Designing a minibinder for 2-C-methyl-D-erythritol 4-phosphate cytidylyltransferase

The target is 2-C-methyl-D-erythritol 4-phosphate cytidylyltransferase from Chlamydiia.

Target sequence: MKIISLILLAGGKGTRMGSEIPKVFLSLKKRAIILHSFELFSSMKEIDEIVVVCPKSYHSYFPSGTRFANPGKERQDSVENGFKKTTGDIILIHDGARPFITKEDVLKLLHEGIPTGAATLGSPIKNTIKQVDQNSLVEKTLDRSLLYEMYTPQLLKRELLEKGLAAAKEQKLTDDVALAELIGHPVKIVTGSSHNIKITHPIDLKLAEIL

Starting binder: GSYVQVRRPRKDGYEFYVYFGEDSVSFELPGGEFTFDKEREPEKVQALLDLLEELRDEYEITRVDQ

Predicted structure:
């Protein structure tokens, strides 16, 4: 029997959106972006606890009794702050800017990911990717059949997340399962829907309203 | 098939692509992709077309045949 904790990240500065505040509190279909995934996870019997990492000024967006952690300086610090509030054996980490995560993909991640101890949702890259040098000259075309785009949730056993955070120290990694990579643990990719987009640009929000 | 490139080159270089297939319309964003079935979701396809028309004042919209 595994206890599953979700760390839900409001995100730091919305640099790509040109904002000093979390964009996840902008409205999408008459609710804050982050509430779409919060409500999905809250509805799932498989998720035993949820810790929302966001500034205190935004706590009132969430139901009474919601558990919170303070954001850190960087994403990884926010993950650590949320982690300290969890008690589960399995930790899920989700970006609040991904409102379209589905129950099906979460269940798939749990089913395929728990046995491995470290897993992430993702999907194959569709565009051709070029490796370039410092002068923007093409060095080679990468084999995209071996390249995946990463989404969230990302899944880590408590022990791996703990050891990974300790090993990283001052090092900031690009995603959460990279903490398992740092300590030599393999990471499973679980293919999920490419509709699980991250809202990072104002046009993304306009497109999301059509979905 | 053909597709439409939507760009905002003066500000941030953000771009995405809309593919018009025989049975579907697909959005390809930097962070993901989604597809609308023309027969099952005609209202969403129309909403997309309306949005593209709105964007003409701010974005460069070009058709790319191939």
């Amino acid at each position: 029997m595994k206890i599953i904790s979700l760390i839900l990240l409001a995100g730091g500065k919305g640099t790509r959106m040109g904002s000093e505040i979390p964009k996840v509190f902008l409205s999408l279909k008459k609710r804050a972006i982050i509430l779409h995934s919060f409500e999905l996870f809250s509805s799932m019997k498989e998720i035993d606890e949820i810790v929302v990492v966001c500034p205190k000024s935004y706590h009132s967006y969430f139901p009474s009794g919601t558990r919170f952690a303070n954001p850190g300086k960087e994403r990884q610090d926010s993950v650590e702050n949320g982690f300290k509030k969890t008690t589960g054996d399995i930790i899920l980490i989700h970006d609040g800017a991904r409102p379209f995560i589905t129950k099906e993909d979460v269940l798939k991640l749990l089913h395929e990911g728990i046995p491995t101890g470290a897993a992430t949702l993702g999907s194959p890259i569709k565009n051709t990717i070029k490796q370039v040098d410092q002068n923007s000259l093409v060095e080679k075309t990468l084999d995209r059949s071996l390249l995946y785009e990463m989404y969230t949730p990302q899944l880590l056993k408590r022990e791996l997340l703990e050891k990974g955070l300790a090993a990283a120290k001052e090092q900031k990694l690009t995603d959460d399962v990279a903490l398992a990579e740092l300590i030599g643990h393999p990471v499973k990719i679980v293919t999920g829907s490419s509709h699980n987009i991250k809202i990072t640009h104002p046009i993304d929000l306009k497109l999301a309203e059509i979905l | 098939g053909s597709y439409v490139q939507v760009r905002r080159p003066r500000k941030d270089g953000y771009e995405f692509y809309v593919y018009f297939g025989e049975d579907s319309v697909s959005f390809e964003l930097p962070g993901g992709e989604f597809t609308f079935d023309k027969e099952r979701e005609p209202e969403k396809v129309q909403a997309l077309l309306d949005l593209l028309e709105e964007l003409r004042d701010e974005y460069e919209i070009t058709r790319v045949d191939q």

All structures and outcomes here are computed rather than measured, with each effect drawn from a comparison of predicted interfaces.

1. The first mutant is E33S/Y59W. Binder Glu33 forms a salt bridge with target Lys126, while binder Tyr59 grazes target His201 and Ile203. In the prediction, the pair appears to boost binding, and it becomes the running best. Ser33 hydrogen-bonds to target Lys126 and Ser194 and extends backbone pairing to His195, while Trp59 packs against His201 and Ile203. Better strand pairing, the broader ring or both may be responsible.

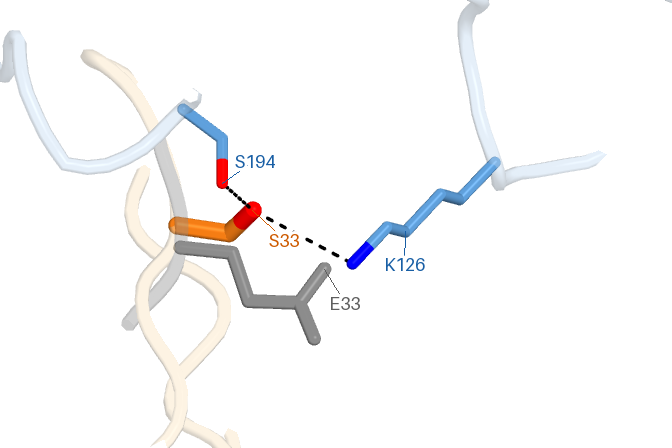
E33S beside target Lys126 and Ser194, with the old side chain gray, the new one orange and target residues blue. Only one of the repeated predictions is pictured each time, with dashes for its possible hydrogen bonds; only those that persist from model to model count as bonds in the text.

2. In Y14F/A47R, binder Tyr14 starts against target His201 and Ile203, hydrogen-bonded to Asp204, and binder Ala47 touches target Ile210. With these replacements, the binder is predicted to grip worse. Arg47 reaches the backbone of target Glu209, but Phe14 cannot bond to Asp204, and binder Asp12 and Trp59 lose His201. The missing hydroxyl is a plausible cause, though it is not tested alone.

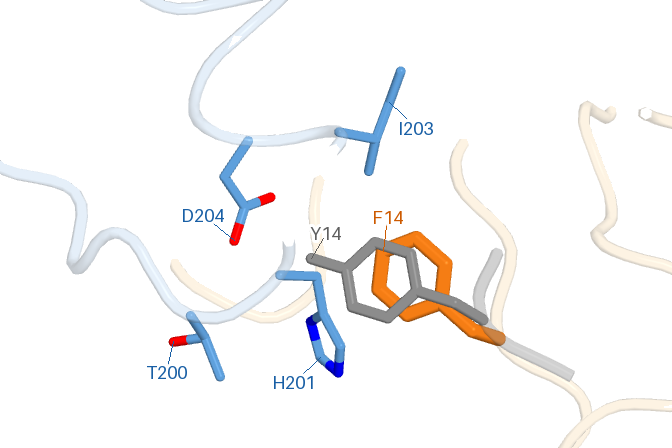
Y14F near target His201, Ile203 and Asp204.

3. Y14T/F27Y/F34Y/T35H changes binder Tyr14 and three strand residues: Phe27 touches target Leu207, Phe34 touches target His195, Ile197 and Leu211, and the Thr35 backbone bonds to His195. This mutant is expected to bind far worse. It has no reliable placement on the target, so contacts cannot show which replacement matters.

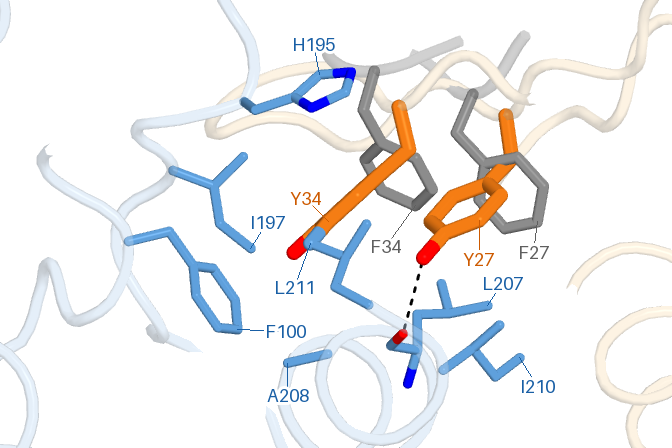
F34Y and F27Y with target His195, Ile197, Leu207 and Leu211.

4. Q5N/F34W alters binder Gln5, which lacks a lasting target contact, and Phe34, which lies against target His195, Ile197 and Leu211. The pair gives a greatly improved predicted affinity and is carried forward. Trp34 keeps those partners and adds target Phe100. Binder Phe27, Leu29 and Gly31 gain contacts with target Leu211, Asp204 and Arg98, respectively. The larger ring probably fills this mostly nonpolar patch better, although Asn5 may contribute.

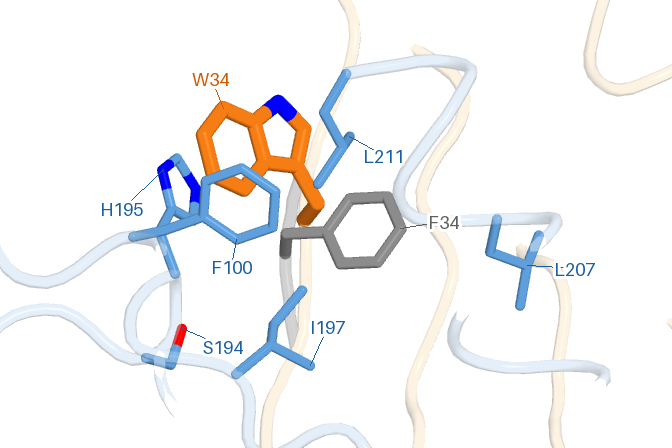
F34W among target Phe100, His195, Ile197 and Leu211.

5. In G31Q/L48Y, the backbone of binder loop residue Gly31 initially bonds to target Arg98 and Lys198, and binder helix residue Leu48 skims target Leu207 and Ile210. The modelled interaction loses much strength against the running best. No dependable bound structure emerges, so crowding by the larger side chains is only a guess.

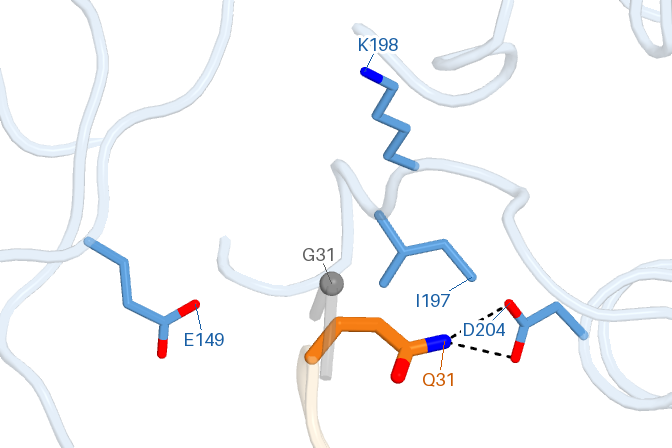
G31Q near target Ile197, Lys198 and Asp204.

6. E28Q/L29I changes the binder's third strand, where Glu28 brushes target Lys126 and Asn127, and Leu29 contacts target Asp204 and Leu207. The computation suggests stronger binding, and both replacements are kept. Gln28 remains peripheral, while Ile29 trades Leu207 for target Ile197. Its branched shape may fit better here, even though binder Arg8 loses a hydrogen bond to target His201.

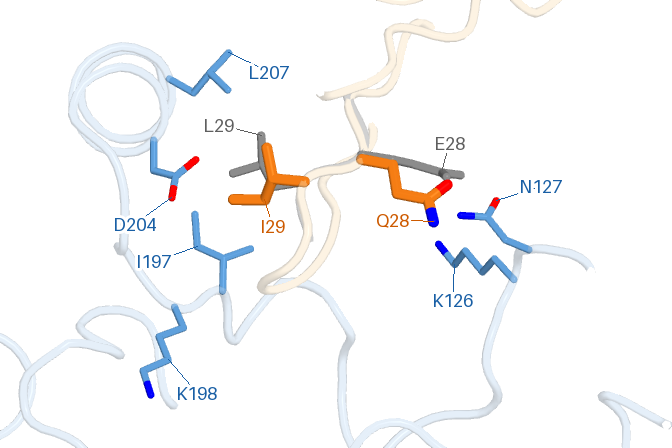
L29I and E28Q with target Lys126, Asn127, Ile197 and Asp204.

7. Y19V/G31S replaces binder Tyr19, in faint contact with target Asn127, and Gly31, bonded to target Arg98 and Lys198. This binder is modelled as holding the target less well. Val19 makes no stable contact, and Ser31 bonds to the Lys198 backbone but gives up both original backbone bonds. The loop may need glycine's conformational freedom.

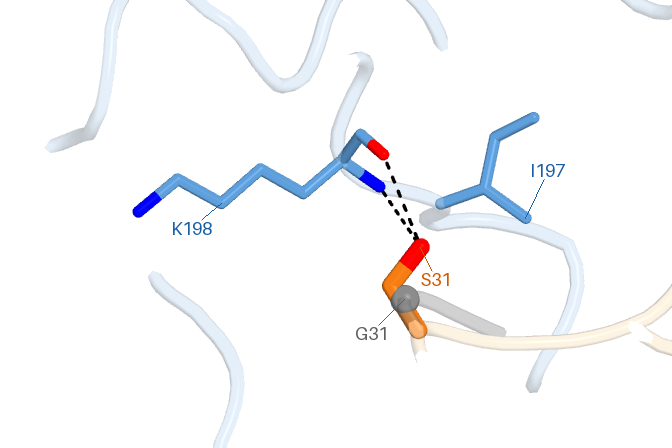
G31S beside target Ile197 and Lys198.

8. In P30N/T35H, binder Pro30 and Thr35 begin in light contact with target Glu149 and His195, respectively. The mutant is predicted to bind much worse. Asn30 meets target Ile197 and bonds to Asp204, but His35 finds no partner, and binder Gly31 and Ser33 lose backbone pairing with target Lys198 and Ser194. Proline may hold the loop in a shape that permits this pairing.

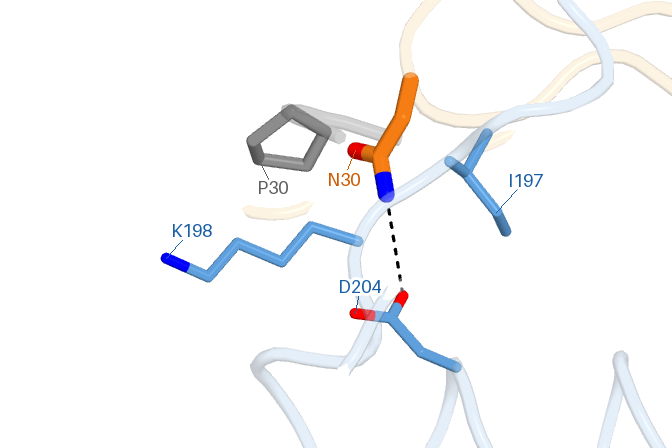
P30N with target Ile197, Lys198 and Asp204.

9. R8A/Y14F/A47R/L48I changes binder Arg8, at the edge of target His201; Tyr14, bonded to target Asp204; and Ala47 and Leu48, both against target Ile210. Together they give a severely compromised computed affinity. Ala8 makes no contact and Ile48 keeps Ile210. As in mutant 2, Arg47 reaches target Glu209 while the Asp204 bond and two His201 contacts vanish, again suggesting a role for the hydroxyl.

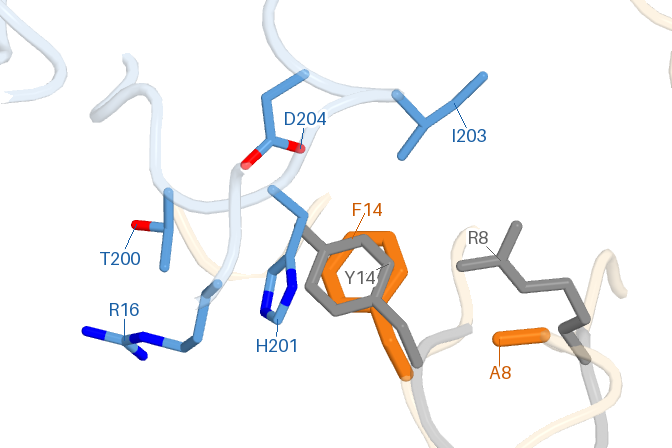
Y14F and R8A near target Arg16, His201, Ile203 and Asp204.

10. L48F/L51I alters the binder helix, where Leu48 meets target Ile210 and Leu51 meets target Lys206 and Leu207. The predicted interaction roughly keeps the strength of the running best, which stays unchanged. Phe48 adds Leu207 and Ile51 adds Ile210, but binder Phe16, Phe36 and Lys44 each lose one of those same partners. The packing seems merely redistributed.

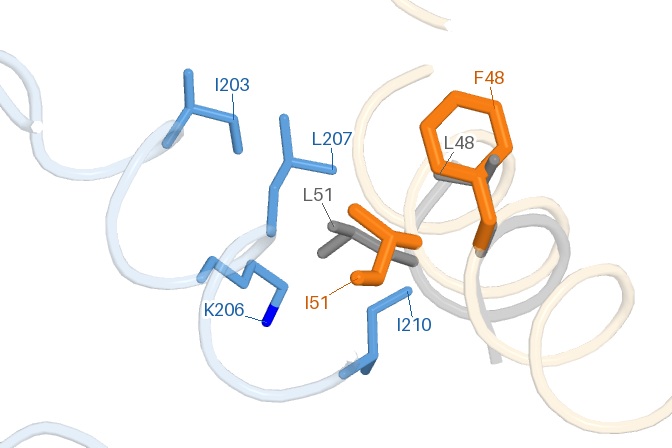
L51I and L48F facing target Lys206, Leu207 and Ile210.

11. In I29Y/G32L, binder Ile29 starts against target Ile197 and Asp204, while binder Gly32 grazes target Tyr151, Ser194 and Ile197. With this pair, the expected grip is far weaker. Tyr29 bonds to Asp204 and Leu32 packs against Ser194 and Ile197, yet binder Gly31 loses both backbone bonds. Bulk on either side probably displaces the loop.

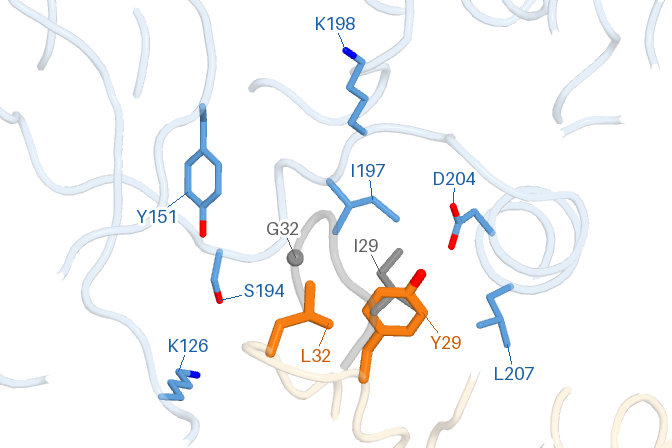
I29Y and G32L with target Ser194, Ile197, Asp204 and Leu207.

12. L48H/W59V replaces binder Leu48, on target Ile210, and Trp59, on target His201 and Ile203. The modelled interface binds far worse. His48 retains Ile210, but Val59 only brushes Ile203, and binder Trp34 shifts away from target Phe100. Losing a broad ring and putting a polar group on a nonpolar surface could both be costly.

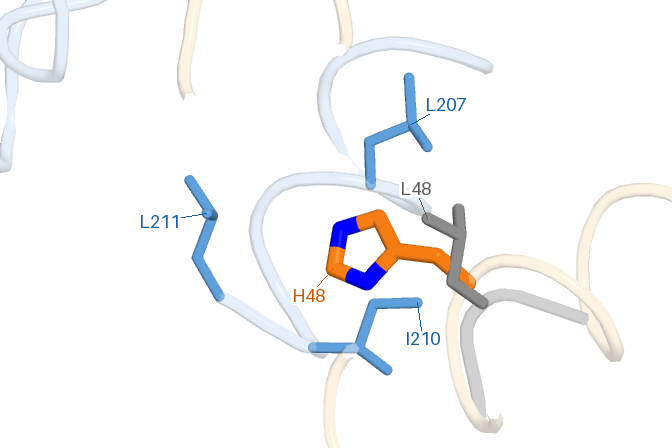
L48H near target Leu207, Ile210 and Leu211.

13. F36K/L48F changes binder Phe36, which covers target Ile210 and Leu211, and Leu48, which shares Ile210. Predicted affinity is about conserved, and the mutant is not adopted. Lys36 scarcely reaches Leu211, whereas Phe48 spans target Leu207, Ile210 and Leu211. The new ring may compensate for the one removed.

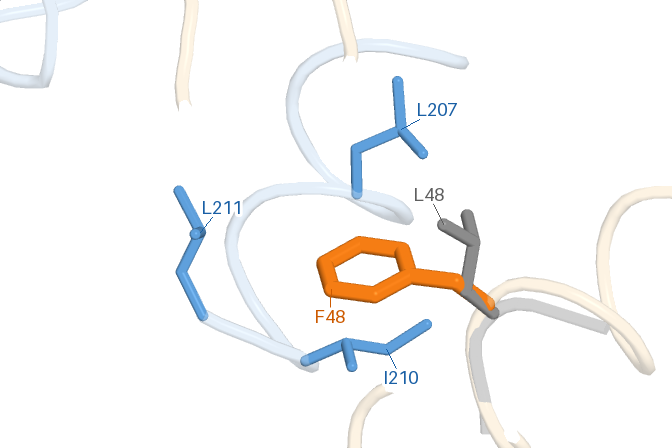
L48F near target Leu207, Ile210 and Leu211.

14. I29F/L48I revisits binder Ile29, against target Ile197 and Asp204, and Leu48, against target Ile210. The computed interaction is much weaker than that of the running best. Phe29 exchanges Asp204 for target Leu207, Ile48 loosens from Ile210, and backbone bonds to target Arg98 and Ser194 are lost. Like tyrosine, phenylalanine may be too bulky at position 29.

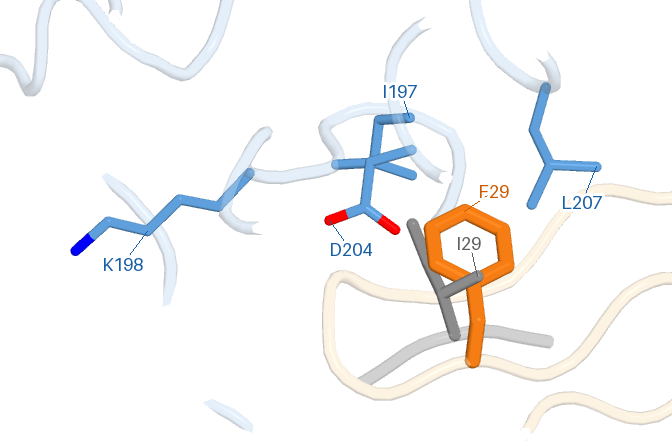
I29F among target Ile197, Asp204 and Leu207.

15. Y14K/F16H replaces binder Tyr14, which touches target Arg16, His201 and Ile203 and bonds to Asp204, and binder Phe16, which rests on target Ile203 and Leu207. In the prediction, this appears to compromise binding heavily. His16 bonds to Asp204 but leaves Leu207, and Lys14 only skims His201. The new bond probably cannot repay the lost aromatic packing.

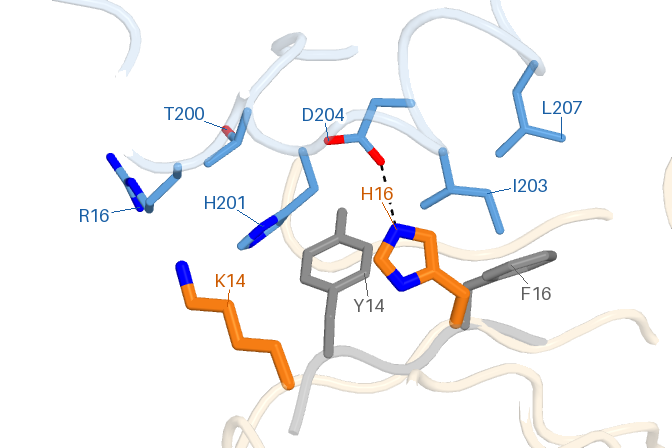
Y14K and F16H with target His201, Ile203, Asp204 and Leu207.

16. In F16L/G32L, binder Phe16 begins on target Ile203 and Leu207, and binder Gly32 lightly meets target Tyr151, Ser194 and Ile197. This binder is predicted to grip less well. Leu32 packs against target His195 and Ile197, but Leu16 hardly reaches its partners, and binder Ile29 leaves target Ile197 and Asp204. Leucine may be too small at 16 and intrusive at 32.

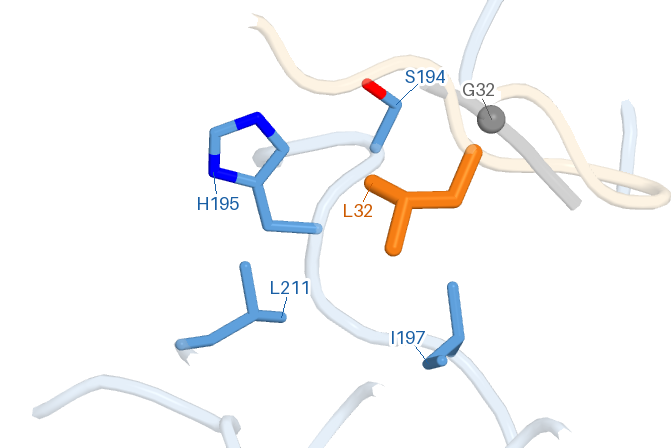
G32L near target His195 and Ile197, with the old binder laid onto the new pose.

17. K44L/E54I changes two charged residues of the binder helix. Lys44 touches target Ile210 and bonds to the Leu211 backbone, while Glu54 forms a salt bridge with target Lys206. The mutant is expected to bind far worse. Its placement is too uncertain to read contacts from, but neither new side chain can make those polar bonds, which may explain the loss.

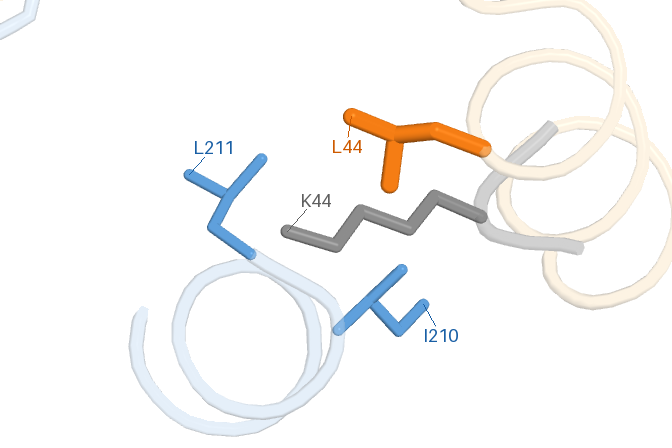
K44L beside target Ile210 and Leu211.

18. R10E/E15Q/P42Q/V45I alters binder Arg10 in a loop, Glu15 in the second strand, and Pro42 and Val45 in the helix, none in lasting contact with the target. The set gives an improved predicted affinity and becomes the running best. The new residues make no stable target contacts either, so contacts do not explain the gain.

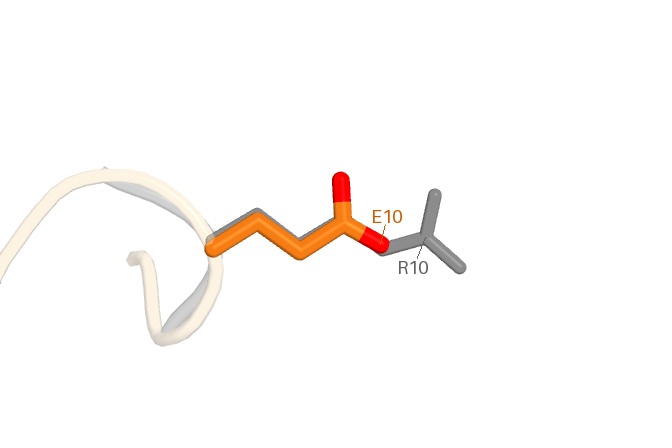
R10E, with no target residue close enough to be drawn.

The best design overall combines E33S/Y59W, Q5N/F34W, E28Q/L29I and R10E/E15Q/P42Q/V45I. Its interface is confidently modelled, and it is predicted to bind far better than the starting binder.

Final binder: GSYVNVRRPEKDGYQFYVYFGEDSVSFQIPGGSWTFDKEREQEKIQALLDLLEELRDEWEITRVDQ

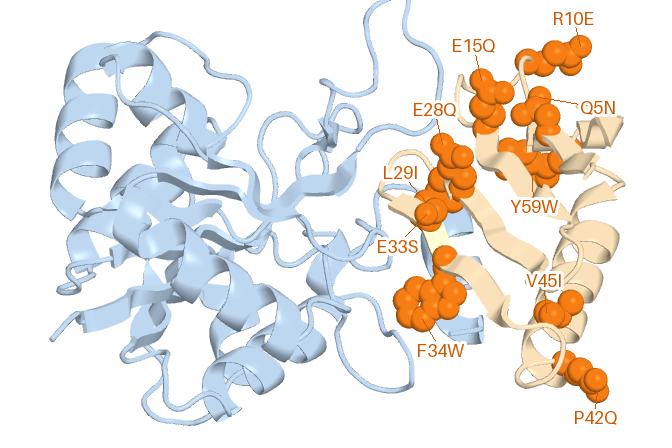
The whole final complex, with the target pale blue, the binder pale orange and side chains that differ from the start as orange spheres.

The predictions favor a binder that covers target Ile203, Leu207, Ile210 and Leu211 with aromatic and other nonpolar side chains. Binder Phe16, Phe27, Leu51 and Leu55 supply much of this cover, with tryptophan at 34 reaching target Phe100 and tryptophan at 59 lying against target His201. Binder Phe36 appears replaceable when position 48 provides a phenylalanine.

They also favor specific polar contacts: binder Tyr14 with target Asp204, binder Asp12 with target His201, binder Lys44 with the target Leu211 backbone, and binder Glu54 with target Lys206. Backbone pairing with target Ser194, His195 and Lys198 seems best served by a compact binder segment of Ile29, Pro30, Gly31, Gly32 and Ser33.

Because every mutant combines replacements, these preferences remain inferences. They argue against aromatic rings at binder position 29, side chains at 31 and 32, loss of Pro30, loss of the rings at 14, 16 or 59, and removal of the polar groups at 14, 44 and 54.